# Editing an antibody Fv against a CENP-V/GFA domain protein

An arginine on a loop of the target, a eukaryotic CENP-V/GFA domain-containing protein, was a meeting point for both chains of the starting antibody. The rest of the site included leucine-rich strands, a polar loop and helices bearing glutamates. Every structure and binding effect here is a prediction model's estimate, presumably sensible but never measured.

Target sequence: MEGLVTHKGGCHCGRVRWEVDAPASVVVLECNCSNCAMRRSTSFIVPEARFRLQPGSEEWLSLYTFGTHQAKHLFCKVCGICSYYKPRSIPDGVSVTVHCVDPGTLRDVQVKCFDGKNWEASLAASDISKLSKEEN

Starting Fv: VH: QVQLVQSGAEVKKPGSSVKVSCKASGGSFRHTDIHWVRQAPGQGLEYLGYIFPLPSYTNYNEKFKGRVTITADKSTSTAYMELSSLRSEDTAVYYCARKSTRYGDYGLYYWGQGTMVTVSS VL: DVVMTQSPLSLPVTLGQPASISCRSSQSLLYDDGNDYLYWFQQRPGQSPRRLIYKVSNRSSGVPDRFSGSGSGTDFTLKISRVEAEDVGVYYCMQGLQLPITFGQGTKLEIK

Predicted starting complex, target first:
């Protein structure tokens, strides 16, 4: 996996754990949708194939959806942390909460702010959709 | 390329149950909704509900009042729809469907071939 | 539930002539992202539904440019600029904003 680092992370209580292969320097998105704003969600997007949920974590996840029900917000049932979720606009991607990555493997974090109401236009003008693509 | 392959036609008696399968290939199964829609002969399309496989979450059309159960087997990438207490008006083609993988689309796009369920005495 | 009402329900058309199908929703389909969540499907006899149009006016891959969609809010239209023999079938609008997903009653297009 040249250019990729395996980052480990999860929720606060440790019941939800995962690994993700991503660069050491990531671009994170600050989404302003109502749920993301309330929890200050800041995440980077990877192809789902690069995200691996630890066996046994599944039973501790709770799903929340609203509005169009496209985004899938995944919370730990016990500690309430949303350590990853499925973004609404990028169906082949997983959004990883940057603050839930264990210390030691991230080097640089560049923050970009995106307006959730203009997400498609903002994404089309950026390289972020390429980070989640597994080309057909 | 997402493909959805459904189980074969069924003939059932009133009061029994039917379980239709939908095997998905291509794309993610664990974190993608599978939707169910039916169509009585000569009639329009009627939505039954969906499942999100992991964690398992279902949303059902209230019209079916607990007669429908949608499940998923992540190990085989297969969703199931079970309809109980069958009546003659449940005679229909049952479809599974998935939303497009295209950025910004959000709509149903991939459909199974349909499974005819006939309920007759 | 969002009620979707199509007009007409039966649409006999002369080959080569235009066709127009109306779809009205009981509630606005506009979401705060600026999109109307309205979709059009074609069902040929004996086949599964095929999606023609997503989000009002965007053609799905492989859909001929004689199909076009328009509208906003609660009123939407599917147009076929020049009907061909292969266009025979039933056309459905669908709203994808609220659960349960709901469909119009269908418009049966026939060549007369």

HC and LC mark the binder's heavy and light chain residues, and residues without a prefix belong to the target. Numbering is sequential along each chain and follows no antibody scheme.

The arginine, R88, formed a salt bridge with LC D33 and hydrogen bonds with LC Y37 and HC Y106. Elsewhere, CDR-H1 met E48, Y84 and K86, CDR-H2 covered L61, L63 and L74, and HC D33 paired with K72. This design served as the first lead.

## HC F52->S + HC P55->H

With serine and histidine at these CDR-H2 positions, predicted affinity was lower. HC F52 had rested against L63 and K72, and HC P55 against L61 and L74. The variant could not be placed reliably, so its contacts were unknown, but polar side chains plausibly suited these leucines poorly. Both edits were dropped.

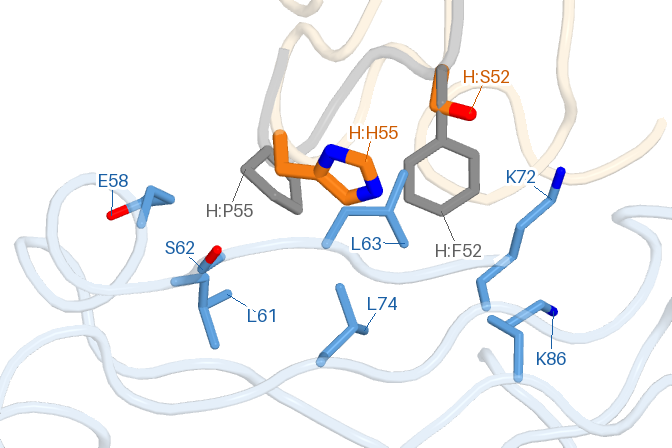
HC F52->S + HC P55->H laid onto the earlier pose near L61, L63, K72 and L74, with old side chains gray, new ones orange and target residues blue. Throughout, dashed lines are the polar contacts of just the one model drawn; some don't hold up in repeat predictions, and the text doesn't count them.

## LC D33->Y

Tyrosine at this CDR-L1 position left predicted affinity about the same. The aspartate had paired with R88 but sat near the like-charged E120. The tyrosine instead lay against G116 and K117, hydrogen-bonding to their backbone, while LC D32 took over the salt bridge. That handover may have evened out the exchange. The starting design remained the current lead.

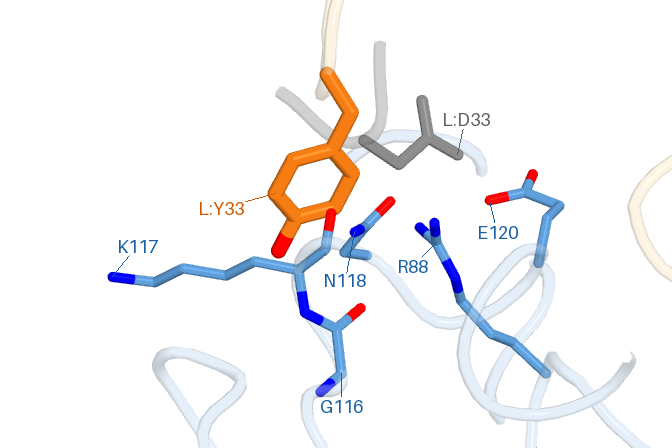
LC D33->Y with R88, G116, K117 and E120.

## HC H31->W + HC D33->E + HC Y50->G + HC F52->D

This variant of CDR-H1 and CDR-H2 was less likely to bind, by the model, and was set aside. HC H31 had hydrogen-bonded to E48 and Y84, HC D33 had paired with K72, and HC F52 had covered L63 and K72, while HC Y50 only grazed the target. No dependable pose emerged, and the loss could not be assigned to any one edit.

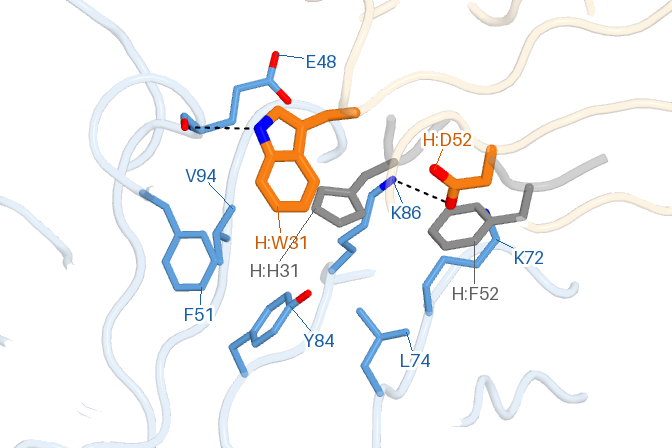
HC H31->W + HC F52->D with E48, K72, L74, Y84 and K86.

## HC H31->Y + HC Y57->H

These two ring exchanges made predicted affinity far higher, and the variant became the current lead. In CDR-H1, HC Y31 kept the histidine's packing against E48, Y84 and K86 and its hydrogen bond to Y84. It gave up the bond to E48 but reached L74. In CDR-H2, HC H57 lay on L63 as the tyrosine had. A fuller fit at HC 31 was a plausible cause, although this variant did not separate the edits.

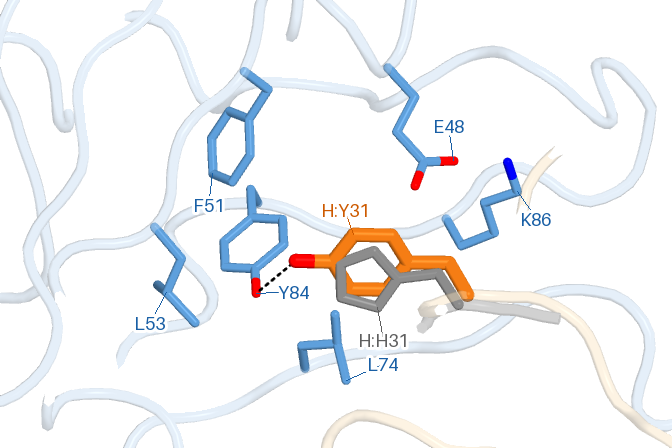
HC H31->Y with E48, L74, Y84 and K86.

## HC Y31->L + HC K99->I + HC R102->W + HC G104->L

Four hydrophobic replacements lowered predicted affinity and were not kept. HC L31 still touched E48 and K86 but lost L74 and Y84. In CDR-H3, HC I99 traded a hydrogen bond to Q70 for contact with P91, HC W102 reached K133, and HC L104 met E120, L123 and the S89 backbone. HC Y106 lost its bonds to R88 and S89. The added packing apparently did not repay the lost polar contacts.

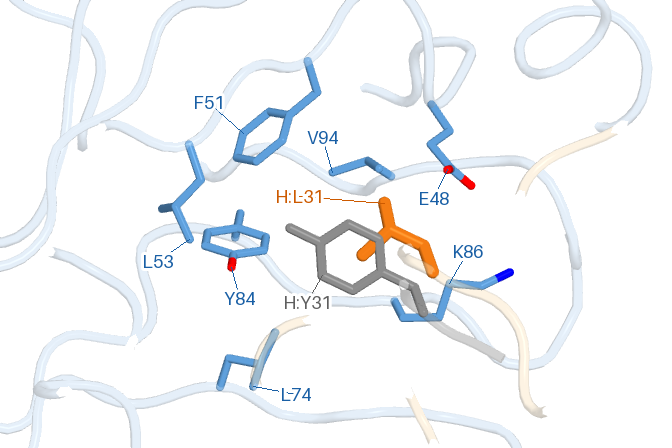
HC Y31->L with E48, L74, Y84 and K86.

## HC Y31->K + HC G104->R

With lysine and arginine introduced, the variant was far less likely to bind, by the model, and was discarded. It had no trustworthy pose. The lysine removed the ring that met Y84 and may have been repelled by K86, while the arginine may have crowded S89 and E120, which the glycine had only brushed.

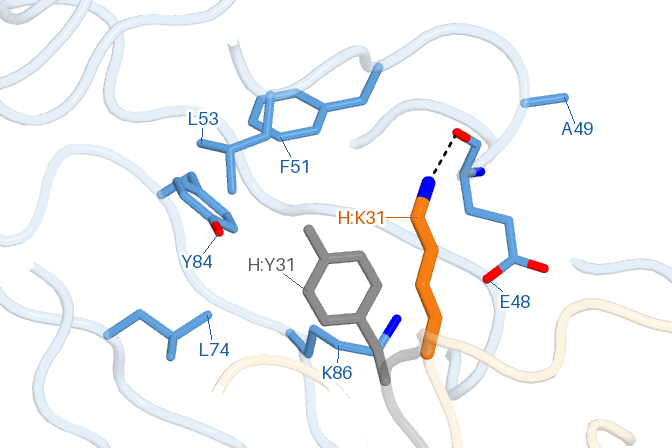
HC Y31->K with E48, L74, Y84 and K86.

## HC P55->V

Valine in place of this CDR-H2 proline gave higher predicted affinity and was carried forward. The proline had touched L61 and L74. The valine kept L61, and neighbouring HC L54 took up L74. Farther away, HC Y106 exchanged its bonds to R88 and S89 for one to the R88 backbone. Removing proline's constraint may have let the loop settle while staying hydrophobic.

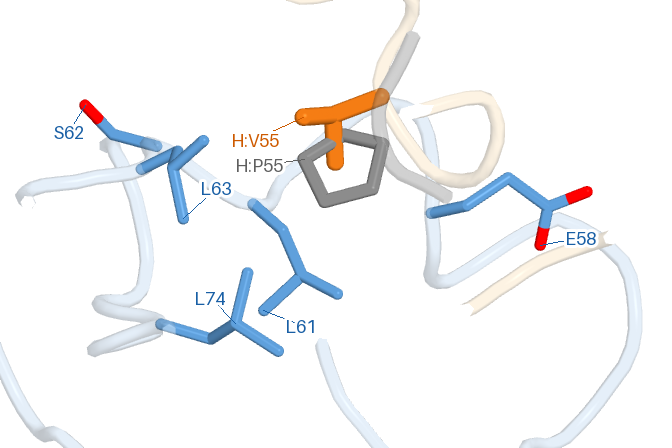
HC P55->V with L61, L63 and L74.

## HC H57->I + HC S100->Y

Predicted affinity was lower with this pair, so the current lead stood. HC I57 retained the contact with L63, while HC Y100 found no stable partner where the serine had skimmed P91. HC T101 gained contact with P91, but HC R102 approached the like-charged K133 and LC Y37 lost its bond to R88. These indirect changes may explain the cost.

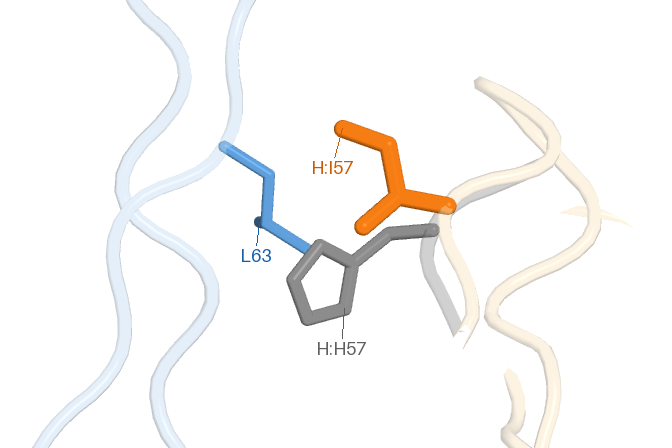
HC H57->I beside L63.

## HC Y31->G

Glycine at HC 31 made binding less likely, by the model, and was rejected. The tyrosine's packing and its hydrogen bond to Y84 gave way to faint contact with E48 and K86. A new backbone bond between HC G104 and S89 evidently did not compensate. As a lone edit, this showed that the tyrosine side chain contributed to the prediction.

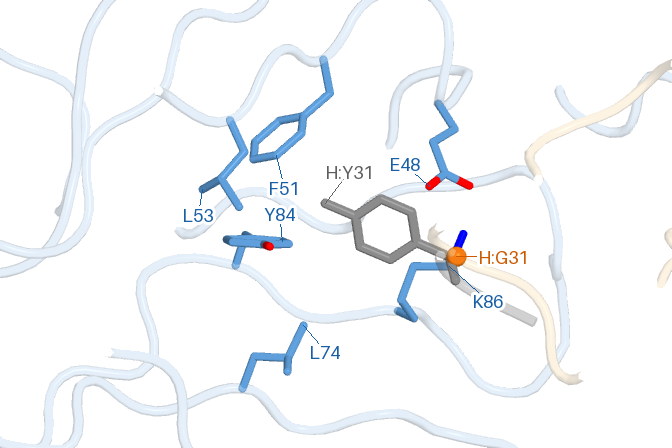
HC Y31->G with E48, Y84 and K86.

## HC K99->L + HC Y103->P + HC Y106->T + LC I101->L

Together these CDR3 edits gave higher predicted affinity, and all four entered the current lead. HC Y103 had touched S89 and I90, whereas HC P103 nestled among S89, P91, W119 and L123. HC Y106 had engaged Q70 and R88, and the smaller HC T106 sat against T68 and Q70. HC 99 stayed at the fringe of Q70, LC 101 still had no lasting contact, and LC Y37 lost its bond to R88. Proline's compact fit on a largely nonpolar patch may have helped, but no edit was tested alone.

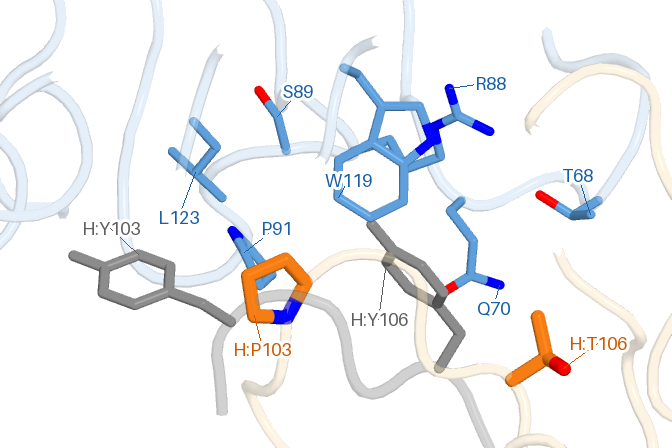
HC Y103->P + HC Y106->T with T68, Q70, S89, P91, W119 and L123.

## HC S28->T + HC Y31->H

This CDR-H1 pair lowered predicted affinity and was left behind. HC T28 kept the serine's bond to E48 and added packing, and HC H31 bonded to E48 as well as Y84. In CDR-H3, however, HC P103 left S89, P91 and W119 and touched S129. That shift may have outweighed the extra hydrogen bonding.

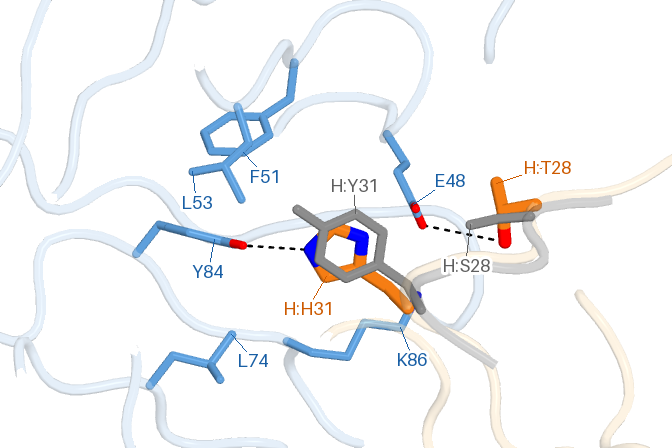
HC S28->T + HC Y31->H with E48, Y84 and K86.

## HC Y50->K + LC Y31->G

Replacing these two tyrosines made the variant less likely to bind, by the model, and neither edit was kept. HC Y50 had made only glancing contacts, and lysine there put positive charge near K72. LC G31 lost the tyrosine's hold on G67 and T68, and HC P103 slipped from most of its patch. Repulsion and lost packing were both plausible causes, despite a new salt bridge from LC D32 to R88.

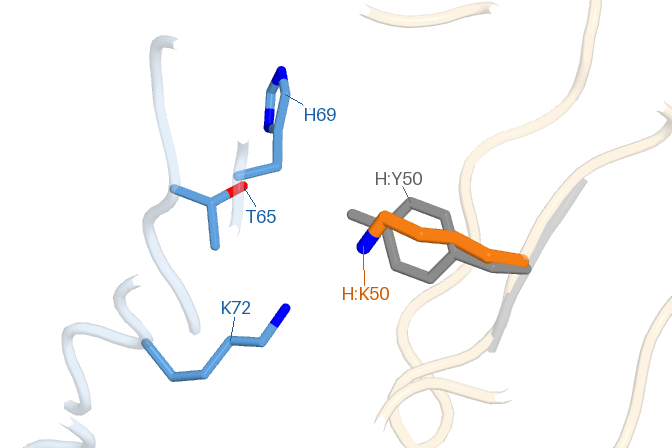
HC Y50->K with T65, H69 and K72.

## HC Y31->F

With phenylalanine at HC 31, predicted affinity was far lower, and the tyrosine stayed. The ring still met E48, Y84 and K86, and the residue added contact with V94 and a backbone bond to K86. Without the hydroxyl, though, the bond to Y84 vanished. HC L54 also lost E58 and L74, and HC P103 lost S89. Glycine had lacked the hydroxyl too and cost less in an earlier lead, so an unanchored ring may have done further harm by displacing its neighbours.

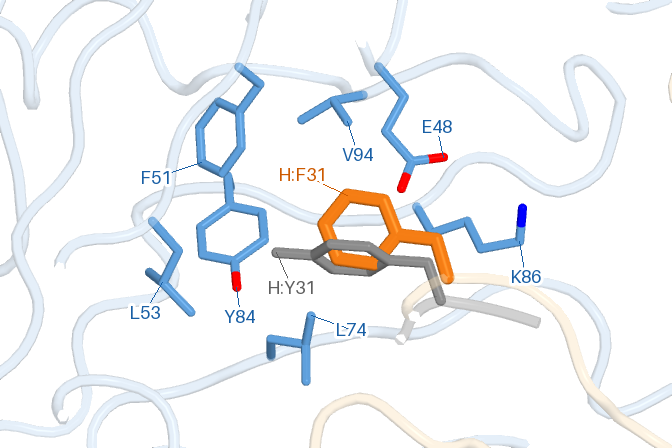
HC Y31->F with E48, L74, Y84, K86 and V94.

## HC F52->M

Methionine at this CDR-H2 position gave lower predicted affinity and was not adopted. It touched L63 and K72 just as phenylalanine had, so the contacts did not explain the drop. A flat, rigid ring may cover that surface better than a flexible chain.

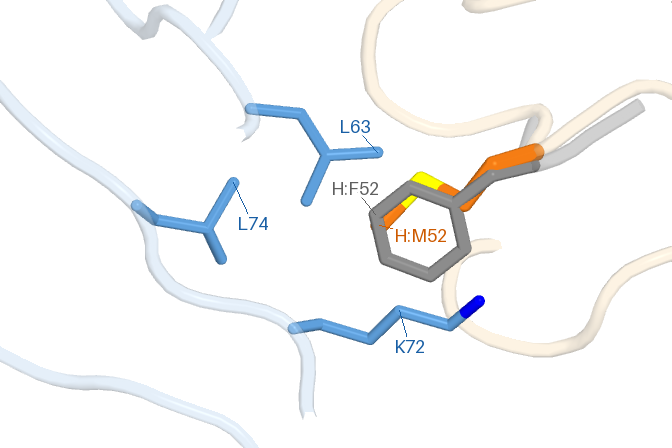
HC F52->M with L63, K72 and L74.

## HC R102->Y

The variant with tyrosine at HC 102 was about as likely to bind as the current lead, by the model. Either side chain at this CDR-H3 position only grazed P91, which suggested little role at the interface. The arginine was retained.

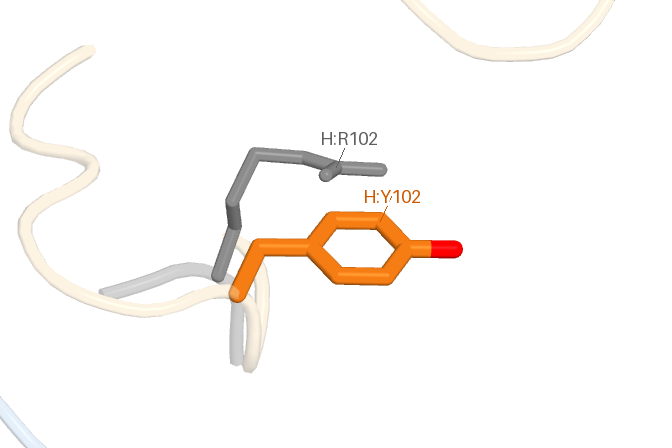
HC R102->Y, with no target residue near enough to be drawn.

## LC L97->H

Histidine at this CDR-L3 position lowered predicted affinity and was dropped. Both side chains merely brushed G67 and T68, offering no local explanation. Elsewhere LC Y37 regained its bond to R88, but LC D33 came near E120 and HC P103 lost L123, which may have tipped the balance.

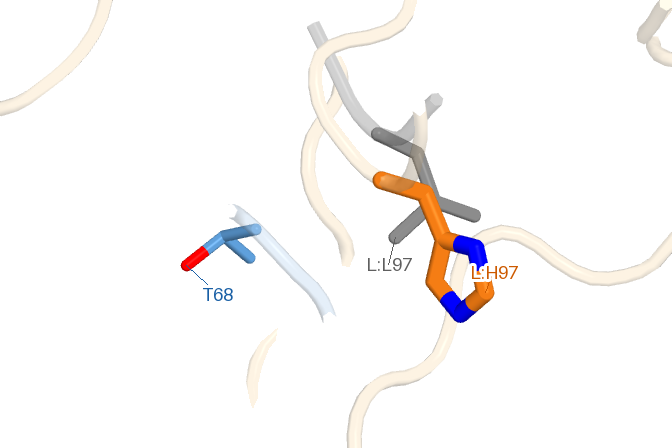
LC L97->H beside T68.

## The final design

The best design carried HC H31->Y + HC P55->V + HC Y57->H + HC K99->L + HC Y103->P + HC Y106->T + LC I101->L. Its predicted affinity was far higher than that of the starting Fv, and its interface was modelled with confidence.

Final Fv: VH: QVQLVQSGAEVKKPGSSVKVSCKASGGSFRYTDIHWVRQAPGQGLEYLGYIFPLVSHTNYNEKFKGRVTITADKSTSTAYMELSSLRSEDTAVYYCARLSTRPGDTGLYYWGQGTMVTVSS VL: DVVMTQSPLSLPVTLGQPASISCRSSQSLLYDDGNDYLYWFQQRPGQSPRRLIYKVSNRSSGVPDRFSGSGSGTDFTLKISRVEAEDVGVYYCMQGLQLPLTFGQGTKLEIK

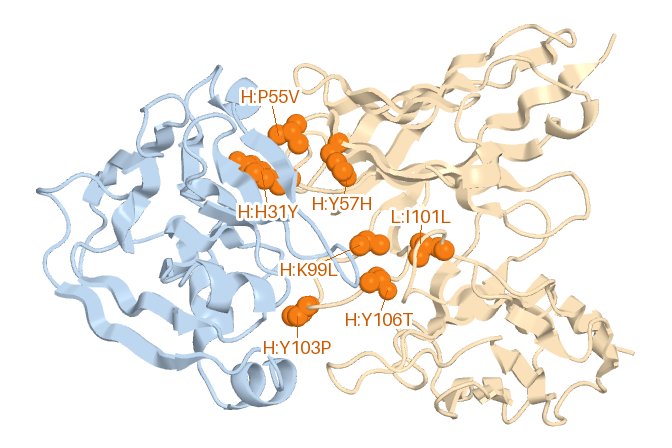
The whole final complex, with the target pale blue, the binder pale orange and side chains that differ from the start as orange spheres.

## What this target wanted from a binder

The predictions most clearly favored tyrosine at HC 31, with its ring against E48, Y84 and K86 and a hydrogen bond to Y84. Over the strand leucines they favored a hydrophobic CDR-H2, with aromatic HC F52 beside aliphatic HC L54 and HC V55. In CDR-H3 they favored compact HC P103 on the P91, W119 and L123 patch and HC T106 by T68 and Q70, though only as part of a set of edits.

Complementary charges completed the modelled interface: HC D33 with K72, LC D33 with R88, and LC K55 with E120. LC Y31, LC Y37 and LC L99 covered the loop from G67 to H69.

The predictions argued against replacing HC Y31, even with phenylalanine, and against methionine at HC 52 or histidine at LC 97. Combined edits also cast doubt on polar residues at HC 52 and HC 55, positive charge near K72 or K86, and changes that drew HC P103 off its patch.